Sequence variants of a minibinder against a CopG family transcriptional regulator

The target is a CopG family transcriptional regulator from Candidatus Lokiarchaeota.

Target sequence: MTETTRTTVTLSKISMNQVKELVGVFGSTPASVISRIVEHFFDYGKFDDVIEKMKAKKRELYPPDDTIINNKINNLFKGVNKIPFNEFIDFLQVDKTHVLENIHIWADKYNIRIVENLVIKNSD

Starting binder sequence: SDLRDEIMAMGEEIMKDPKVREEFAKRDGTGMPPLTMMRLFMNIVYALMFGDDEEDVESVDVDLPQ

This is the structural model for those sequences.
């Protein structure tokens, strides 16, 4: 049984018009055209390298694996308990805005806090 | 936008092979030029993974398997 997720897709008007031109040919509605295009893109195989490049960038911006990040944080704070925020971001190779928007999750998950421009790793 | 440009260039390089273009056109059956379809595919996948911050946009709700 395949579970589906309802997702809002936002496209330029030019791209959406191209989707609409395919209604009746590639699907019965704009939504079904988009769904079929996504399936076609991932099933074809010739674009696997493109897909992997996009996935790598997404992991960079939105870290998906707590273990990898947790290991990097532990290594970064080996021997110190305070790191400037910009160095923290640079070391982890993550998006600064993403971390700031999700700082409460990061603080709880990785046992850190941010005071002014410093990241402080809590003991325990 | 820099990533979007990079993936477009990668897709265009892939589509330089006439056999790939022929296979791609055969699979979709739409009659739309294969390069145009590839670019549309890339834009849709990009929007799904990263959102879209372009001006003059339109949204639609889609049920996707995953």
């Amino acid at each position: 049984m395949t579970e589906t997720t309802r997702t809002t897709v936002t496209l330029s008007k030019i791209s959406m018009n191209q989707v609409k031109e395919l209604v009746g040919v590639f699907g019965s509605t704009p939504a079904s055209v988009i769904s079929r295009i996504v399936e076609h893109f991932f099933d074809y195989g010739k674009f696997d390298d493109v897909i992997e490049k996009m996935k790598a960038k997404k992991r960079e911006l939105y870290p998906p694996d707590d273990t990898i990040i947790n290991n990097k944080i532990n290594n970064l704070f080996k021997g110190v308990n305070k790191i400037p925020f910009n160095e923290f971001i640079d070391f982890l190779q993550v998006d600064k805005t993403h971390v700031l928007e999700n700082i409460h999750i990061w603080a709880d998950k990785y046992n850190i806090r941010i005071v002014e421009n410093l990241v402080i790793k809590n003991s325990d | 936008s820099d990533l979007r440009d990079e993936i477009m260039a990668m897709g265009e390089e892939i589509m330089k092979d006439p056999k790939v273009r022929e296979e791609f056109a055969k699979r979709d059956g739409t009659g739309m030029p294969p390069l145009t379809m590839m670019r549309l595919f890339m834009n849709i996948v990009y929007a799904l993974m990263f959102g879209d911050d372009e001006e003059d946009v339109e949204s639609v709700d889609v049920d996707l398997p995953q």

All structures and binding outcomes described here are computed predictions, and none comes from an experiment.

The first mutant changes binder Gly29, a loop residue that only grazes target Val25, to Pro. The modelled interaction gets stronger. Pro29 rests against target Phe26, and binder Arg27 gains a hydrogen bond to the backbone of target His40. Proline probably helps by adding nonpolar surface and stiffening the loop. The change is carried forward.

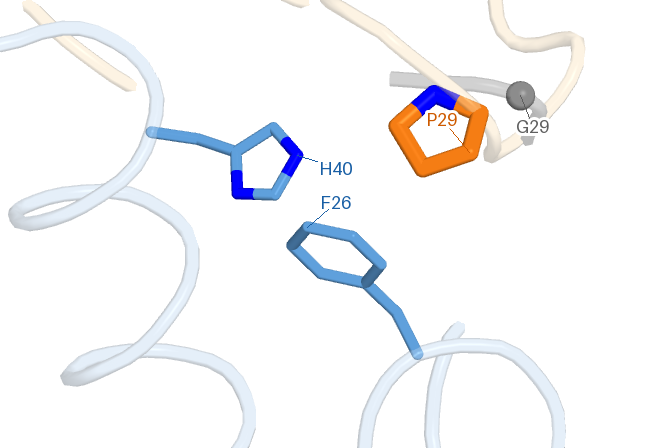
Gly29 to Pro, with the old residue in gray, the new one in orange, and target Phe26 and His40 in blue. The close-ups each come from a single predicted structure, whose polar contacts are dashed; the text counts only contacts that most of the models share.

Binder Asp2, which has no lasting contact with the target, is changed to Ser. Predicted binding stays about level with the best design so far. Serine makes no steady contact either, consistent with a position outside the interface, and Asp2 stays.

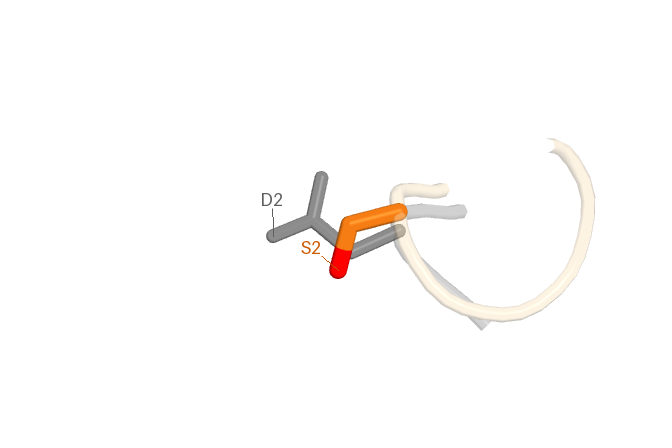
Asp2 to Ser, with no target residue near enough to be shown.

In the binder's third helix, Met37 lies against target Ile37 and Phe41 and is changed to Leu. This is predicted to weaken binding, so Met37 is retained. Leucine touches the same residues, and the contacts do not readily explain the loss. The flexible, unbranched methionine may simply fit better.

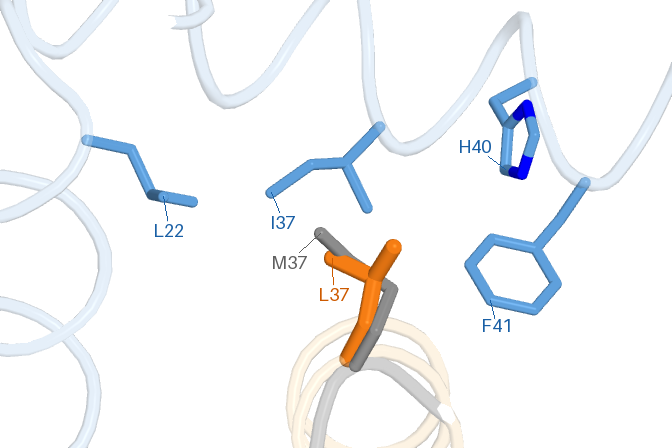
Met37 to Leu, among target Leu22, Ile37, His40 and Phe41.

Thr30 to Ile alters a binder loop residue that touches target Leu22 and Phe26. The mutant is a poorer predicted binder and is set aside. Isoleucine also reaches target Val25, but binder Glu23 loses its hydrogen bond to target Tyr44. The extra bulk may shift neighboring parts of the interface.

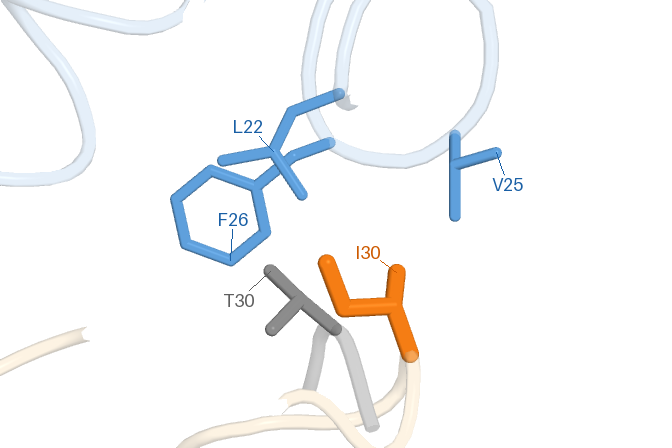
Thr30 to Ile, beside target Leu22, Val25 and Phe26.

Binder Ile44, which extends from the third helix to target Leu11, Ile34 and Ile37, is changed to Ala. The change is predicted to destabilize the complex greatly and is rejected. The mutant cannot be placed reliably on the target, so its contacts are unknown. A methyl group is probably too small to fill this hydrophobic site.

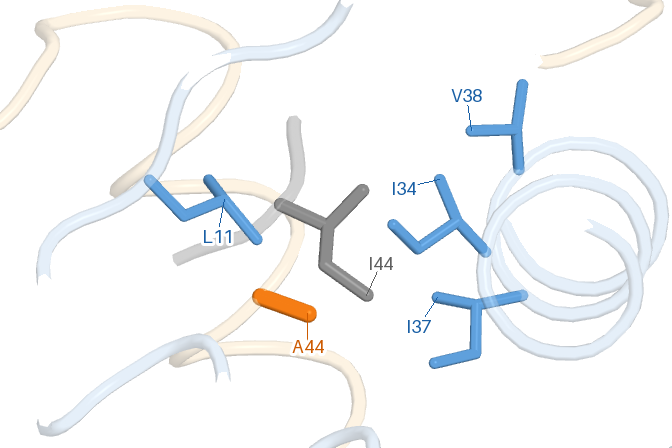
Ile44 to Ala, with target Leu11, Ile34, Ile37 and Val38.

In the second helix, binder Val20 contacts target Tyr44 and Lys46 and is changed to Asn. This is predicted to be harmless, though it brings no gain and is not kept. Asn20 forms a backbone hydrogen bond with target Tyr44 and also bonds to Lys46, apparently trading nonpolar contact for polar contact of similar value.

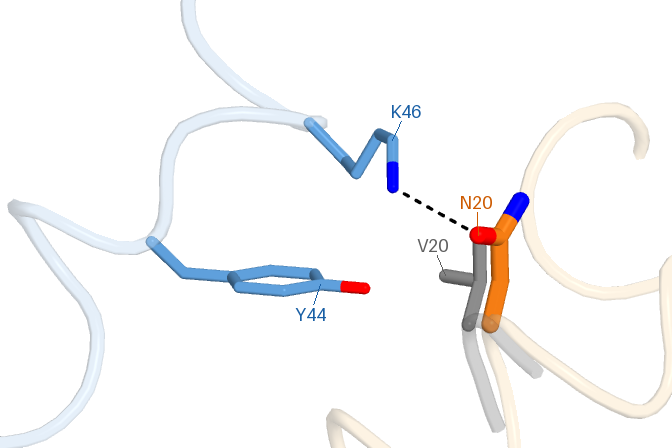
Val20 to Asn, near target Tyr44 and Lys46.

The next mutant combines Phe41 to Ser with Gln66 to Asn. Binder Phe41, in the third helix, sits among target Ile37, Phe41, Phe42 and Phe47, while the terminal Gln66 pairs its backbone with target Glu3. The modelled interaction is essentially unchanged, and the pair is not adopted. Ser41 touches only target Phe41, while Asn66 keeps the backbone pairing and adds a hydrogen bond to target Thr5. The changes could each be neutral or could offset one another.

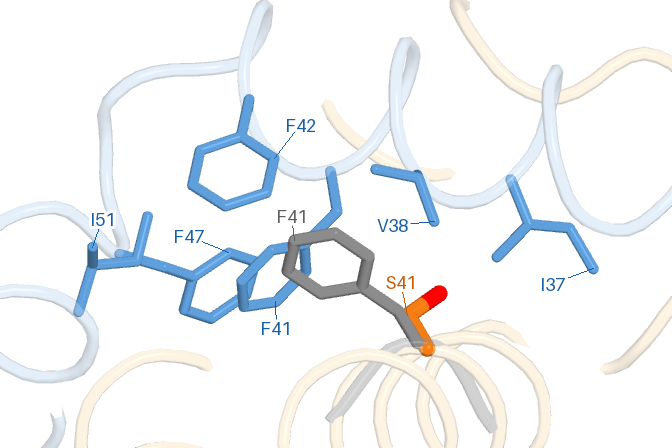
Binder Phe41 to Ser, with target Ile37, Phe41, Phe42 and Phe47.

Ile7 to Phe and Asp28 to Phe are made together. Binder Ile7, in the first helix, touches target Val50 and Met54, and the loop residue Asp28 touches target Phe41. The pair is predicted to strengthen binding and joins the best design so far. Phe7 lies along target Lys53, Met54 and Lys57, and Phe28 meets target Phe26 and His40. Added aromatic surface and the removal of a charge from nonpolar surroundings may both contribute, but neither change can be credited separately.

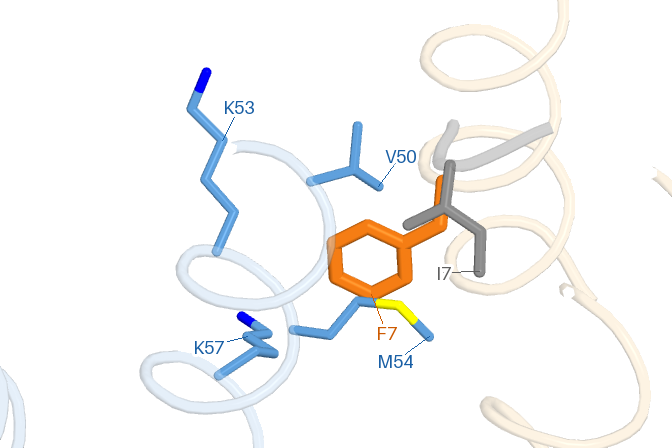
Ile7 to Phe, alongside target Val50, Lys53, Met54 and Lys57.

Binder Ile44, still in contact with target Leu11, Ile34 and Ile37, is changed to Tyr. The modelled interaction gets much weaker, and Ile44 stays. Tyrosine instead meets target Val9 and Val38, and binder Leu48 loses its contact with that same Val9. The long, polar-tipped ring probably cannot fit where isoleucine sits.

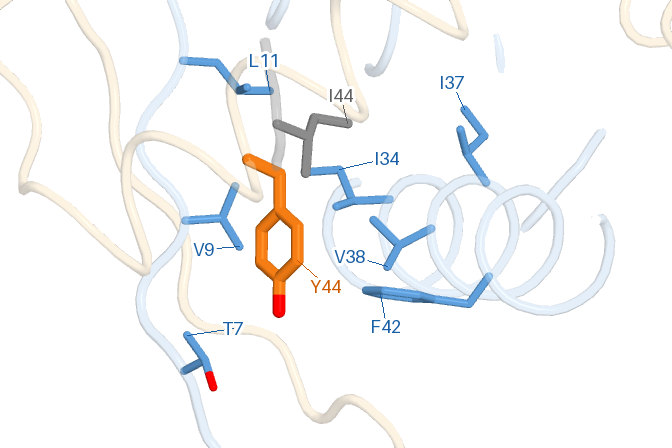
Ile44 to Tyr, with target Val9, Leu11, Ile34, Ile37 and Val38.

Binder Phe41, now touching target Ile37 and Phe41, is changed to Ser on its own. The mutant is a better predicted binder and becomes the best design so far. Ser41 keeps only the contact with target Phe41, but binder Pro29, Met32 and Met37 gain contacts with target Phe26, Gln18 and Ile37, respectively. With Phe28 now on the same target patch, a small residue may relieve crowding. That could explain why serine brought no gain earlier, although that mutant also carried Asn66.

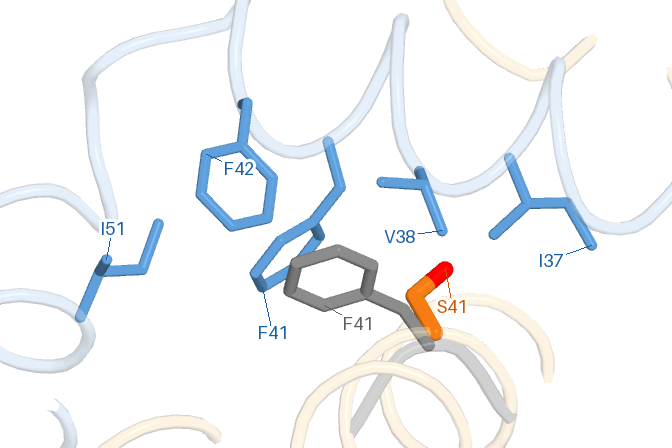
Binder Phe41 to Ser, with target Ile37, Val38, Phe41, Phe42 and Ile51.

Met10 to Glu replaces a residue of the binder's first helix that leans on target Val50 and Lys53. Predicted binding hardly moves, and Met10 is retained. Glu10 forms a salt bridge with target Lys53, which may compensate for the lost nonpolar packing.

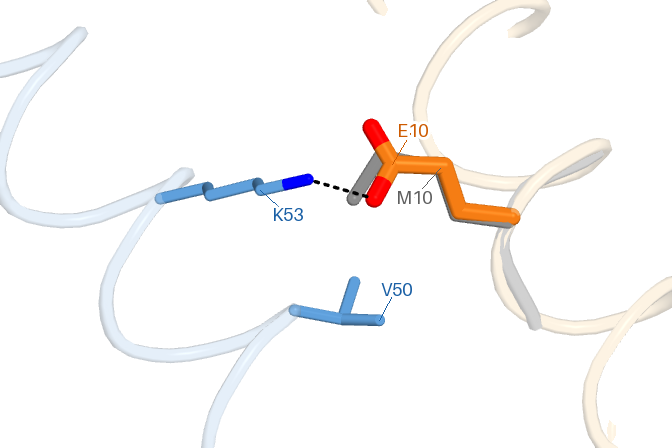
Met10 to Glu, next to target Val50 and Lys53.

Binder Ile44, set against target Leu11, Ile34 and Ile37, is changed to Val. The change is predicted to be harmless but no improvement, so it is not kept. Valine holds on to target Leu11 and Ile37 without reaching Ile34. Unlike alanine or tyrosine, it shares the branched aliphatic shape of isoleucine, which seems to be what the site requires.

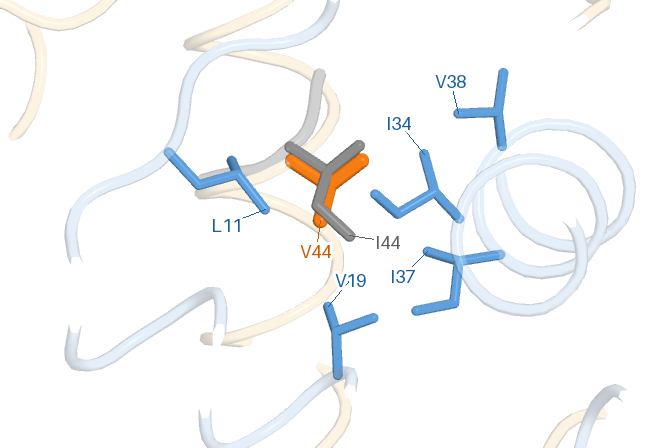
Ile44 to Val, among target Leu11, Val19, Ile34, Ile37 and Val38.

Arg27, in the binder's second helix, lies against target Tyr44 and is changed to Ile. The modelled complex is about as stable as before, and Arg27 stays. Isoleucine touches target His40 as well as Tyr44, suggesting that nonpolar contact suffices here without a positive charge.

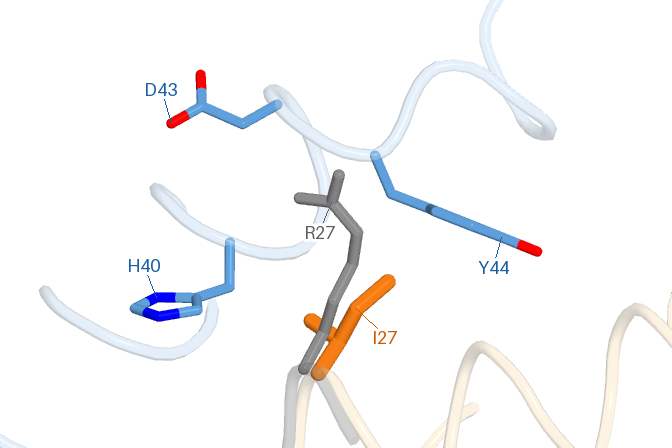
Arg27 to Ile, near target His40, Asp43 and Tyr44.

Another mutant pairs Tyr46 to His with Gln66 to Asn. Binder Tyr46, in the third helix, touches target Met54, and Gln66 hydrogen bonds to target Glu3 and Thr5. The predicted effect is neutral, and neither change is kept. His46 has no persistent target contact, while Asn66 preserves the hydrogen bonds and also touches target Thr4. Backbone pairing with target Glu3 probably depends little on the side chain.

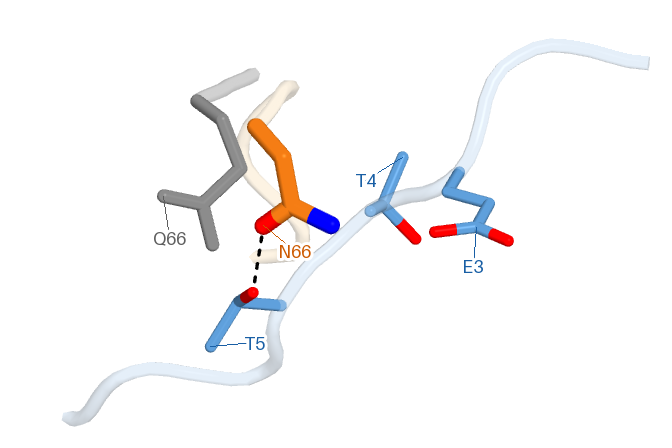
Gln66 to Asn, beside target Glu3, Thr4 and Thr5.

Binder Leu40, which reaches from the third helix to target Ser15, Gln18 and Val19, is changed to Val. This is predicted to be harmful, so Leu40 remains. Valine contacts only target Gln18, and binder Val45 and Tyr46 both lose touch with target Met54. The shorter side chain probably cannot span this surface, and valine also suits a helix less well.

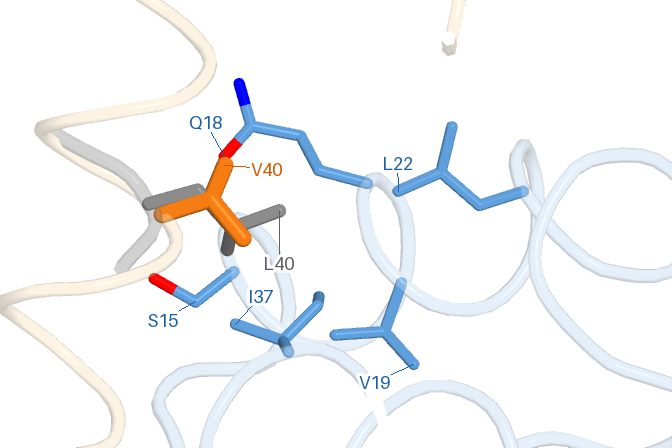
Leu40 to Val, with target Ser15, Gln18, Val19, Leu22 and Ile37.

Phe7 to Tyr is combined with Met49 to Glu. Binder Phe7 contacts target Lys53 and Met54, and Met49, in the third helix, contacts target Met54 and Lys55. The mutant is a comparable predicted binder and is not carried forward. Tyr7 keeps the ring's contacts and adds target Val50, while Glu49 forms a salt bridge with target Lys55 and touches Lys58. These gains may balance its lost contact with target Met54.

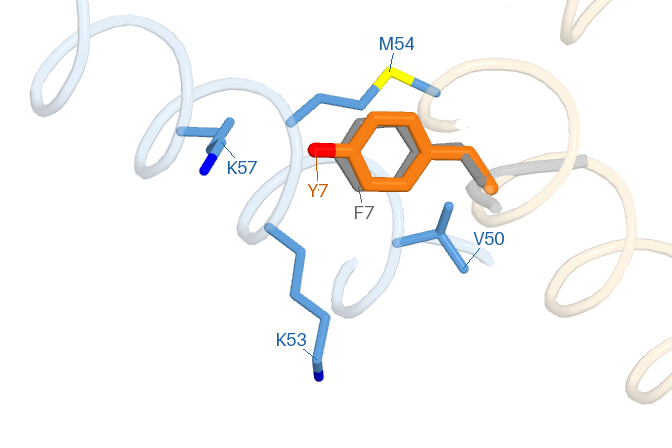
Phe7 to Tyr, alongside target Val50, Lys53, Met54 and Lys57.

Binder Arg27, resting on target Tyr44, is changed to His. The modelled interaction is about the same, and Arg27 is retained. His27 still touches target Tyr44 and makes a backbone hydrogen bond with target His40, perhaps offsetting the contacts that binder Glu23 loses with that tyrosine.

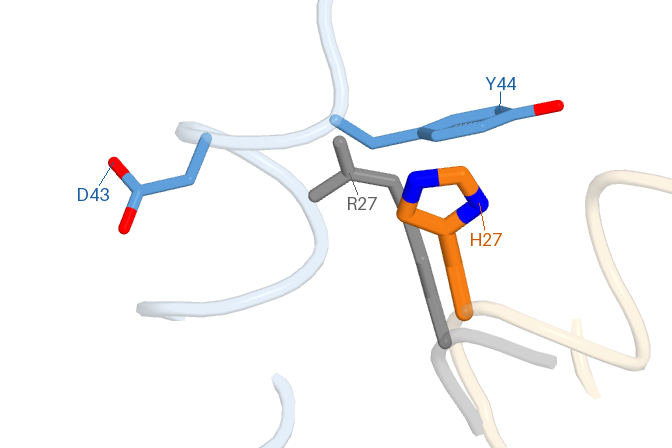
Arg27 to His, near target Asp43 and Tyr44.

The best design overall carries Ile7 to Phe, Asp28 to Phe, Gly29 to Pro and Phe41 to Ser. It is a far better predicted binder than the starting sequence, and its interface is modelled with confidence.

Final binder sequence: SDLRDEFMAMGEEIMKDPKVREEFAKRFPTGMPPLTMMRLSMNIVYALMFGDDEEDVESVDVDLPQ

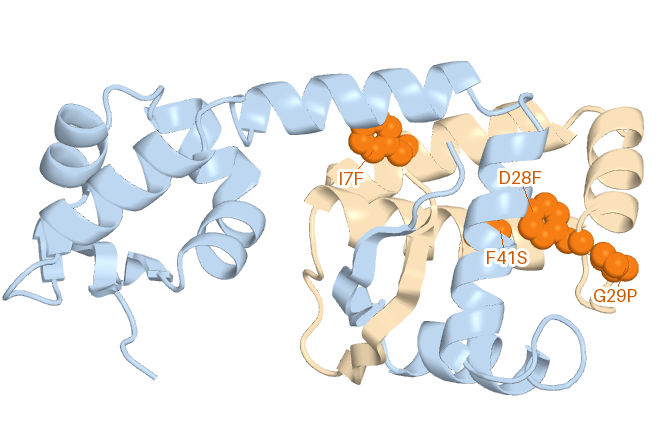
The whole final complex, with the target in pale blue, the binder in pale orange and the side chains that differ from the start as orange spheres.

The predictions favor a binder whose third helix fits the target's hydrophobic surface closely. Binder position 44 needs a branched aliphatic residue, Ile or Val, against target Leu11 and Ile37. Position 40 favors the reach of Leu across target Ser15, Gln18 and Val19, and position 37 favors Met over Leu. In the preceding binder loop, Pro29 and Thr30 suit the surface around target Phe26. Binder Phe7 and Phe28 are favored as a pair, and with them present, so is a small Ser at position 41. Binder residues 56 to 66 run along target residues 3 to 13 through backbone hydrogen bonds, although only the end of that segment is varied.

Binder positions 2, 10, 20 and 27 tolerate the alternatives tried, and exchanging nonpolar contacts for hydrogen bonds or salt bridges to the target's lysines brings no predicted gain. The changes to avoid are a much smaller or bulkier residue at binder position 44 above all, followed by Val at 40, Leu at 37 and Ile at 30.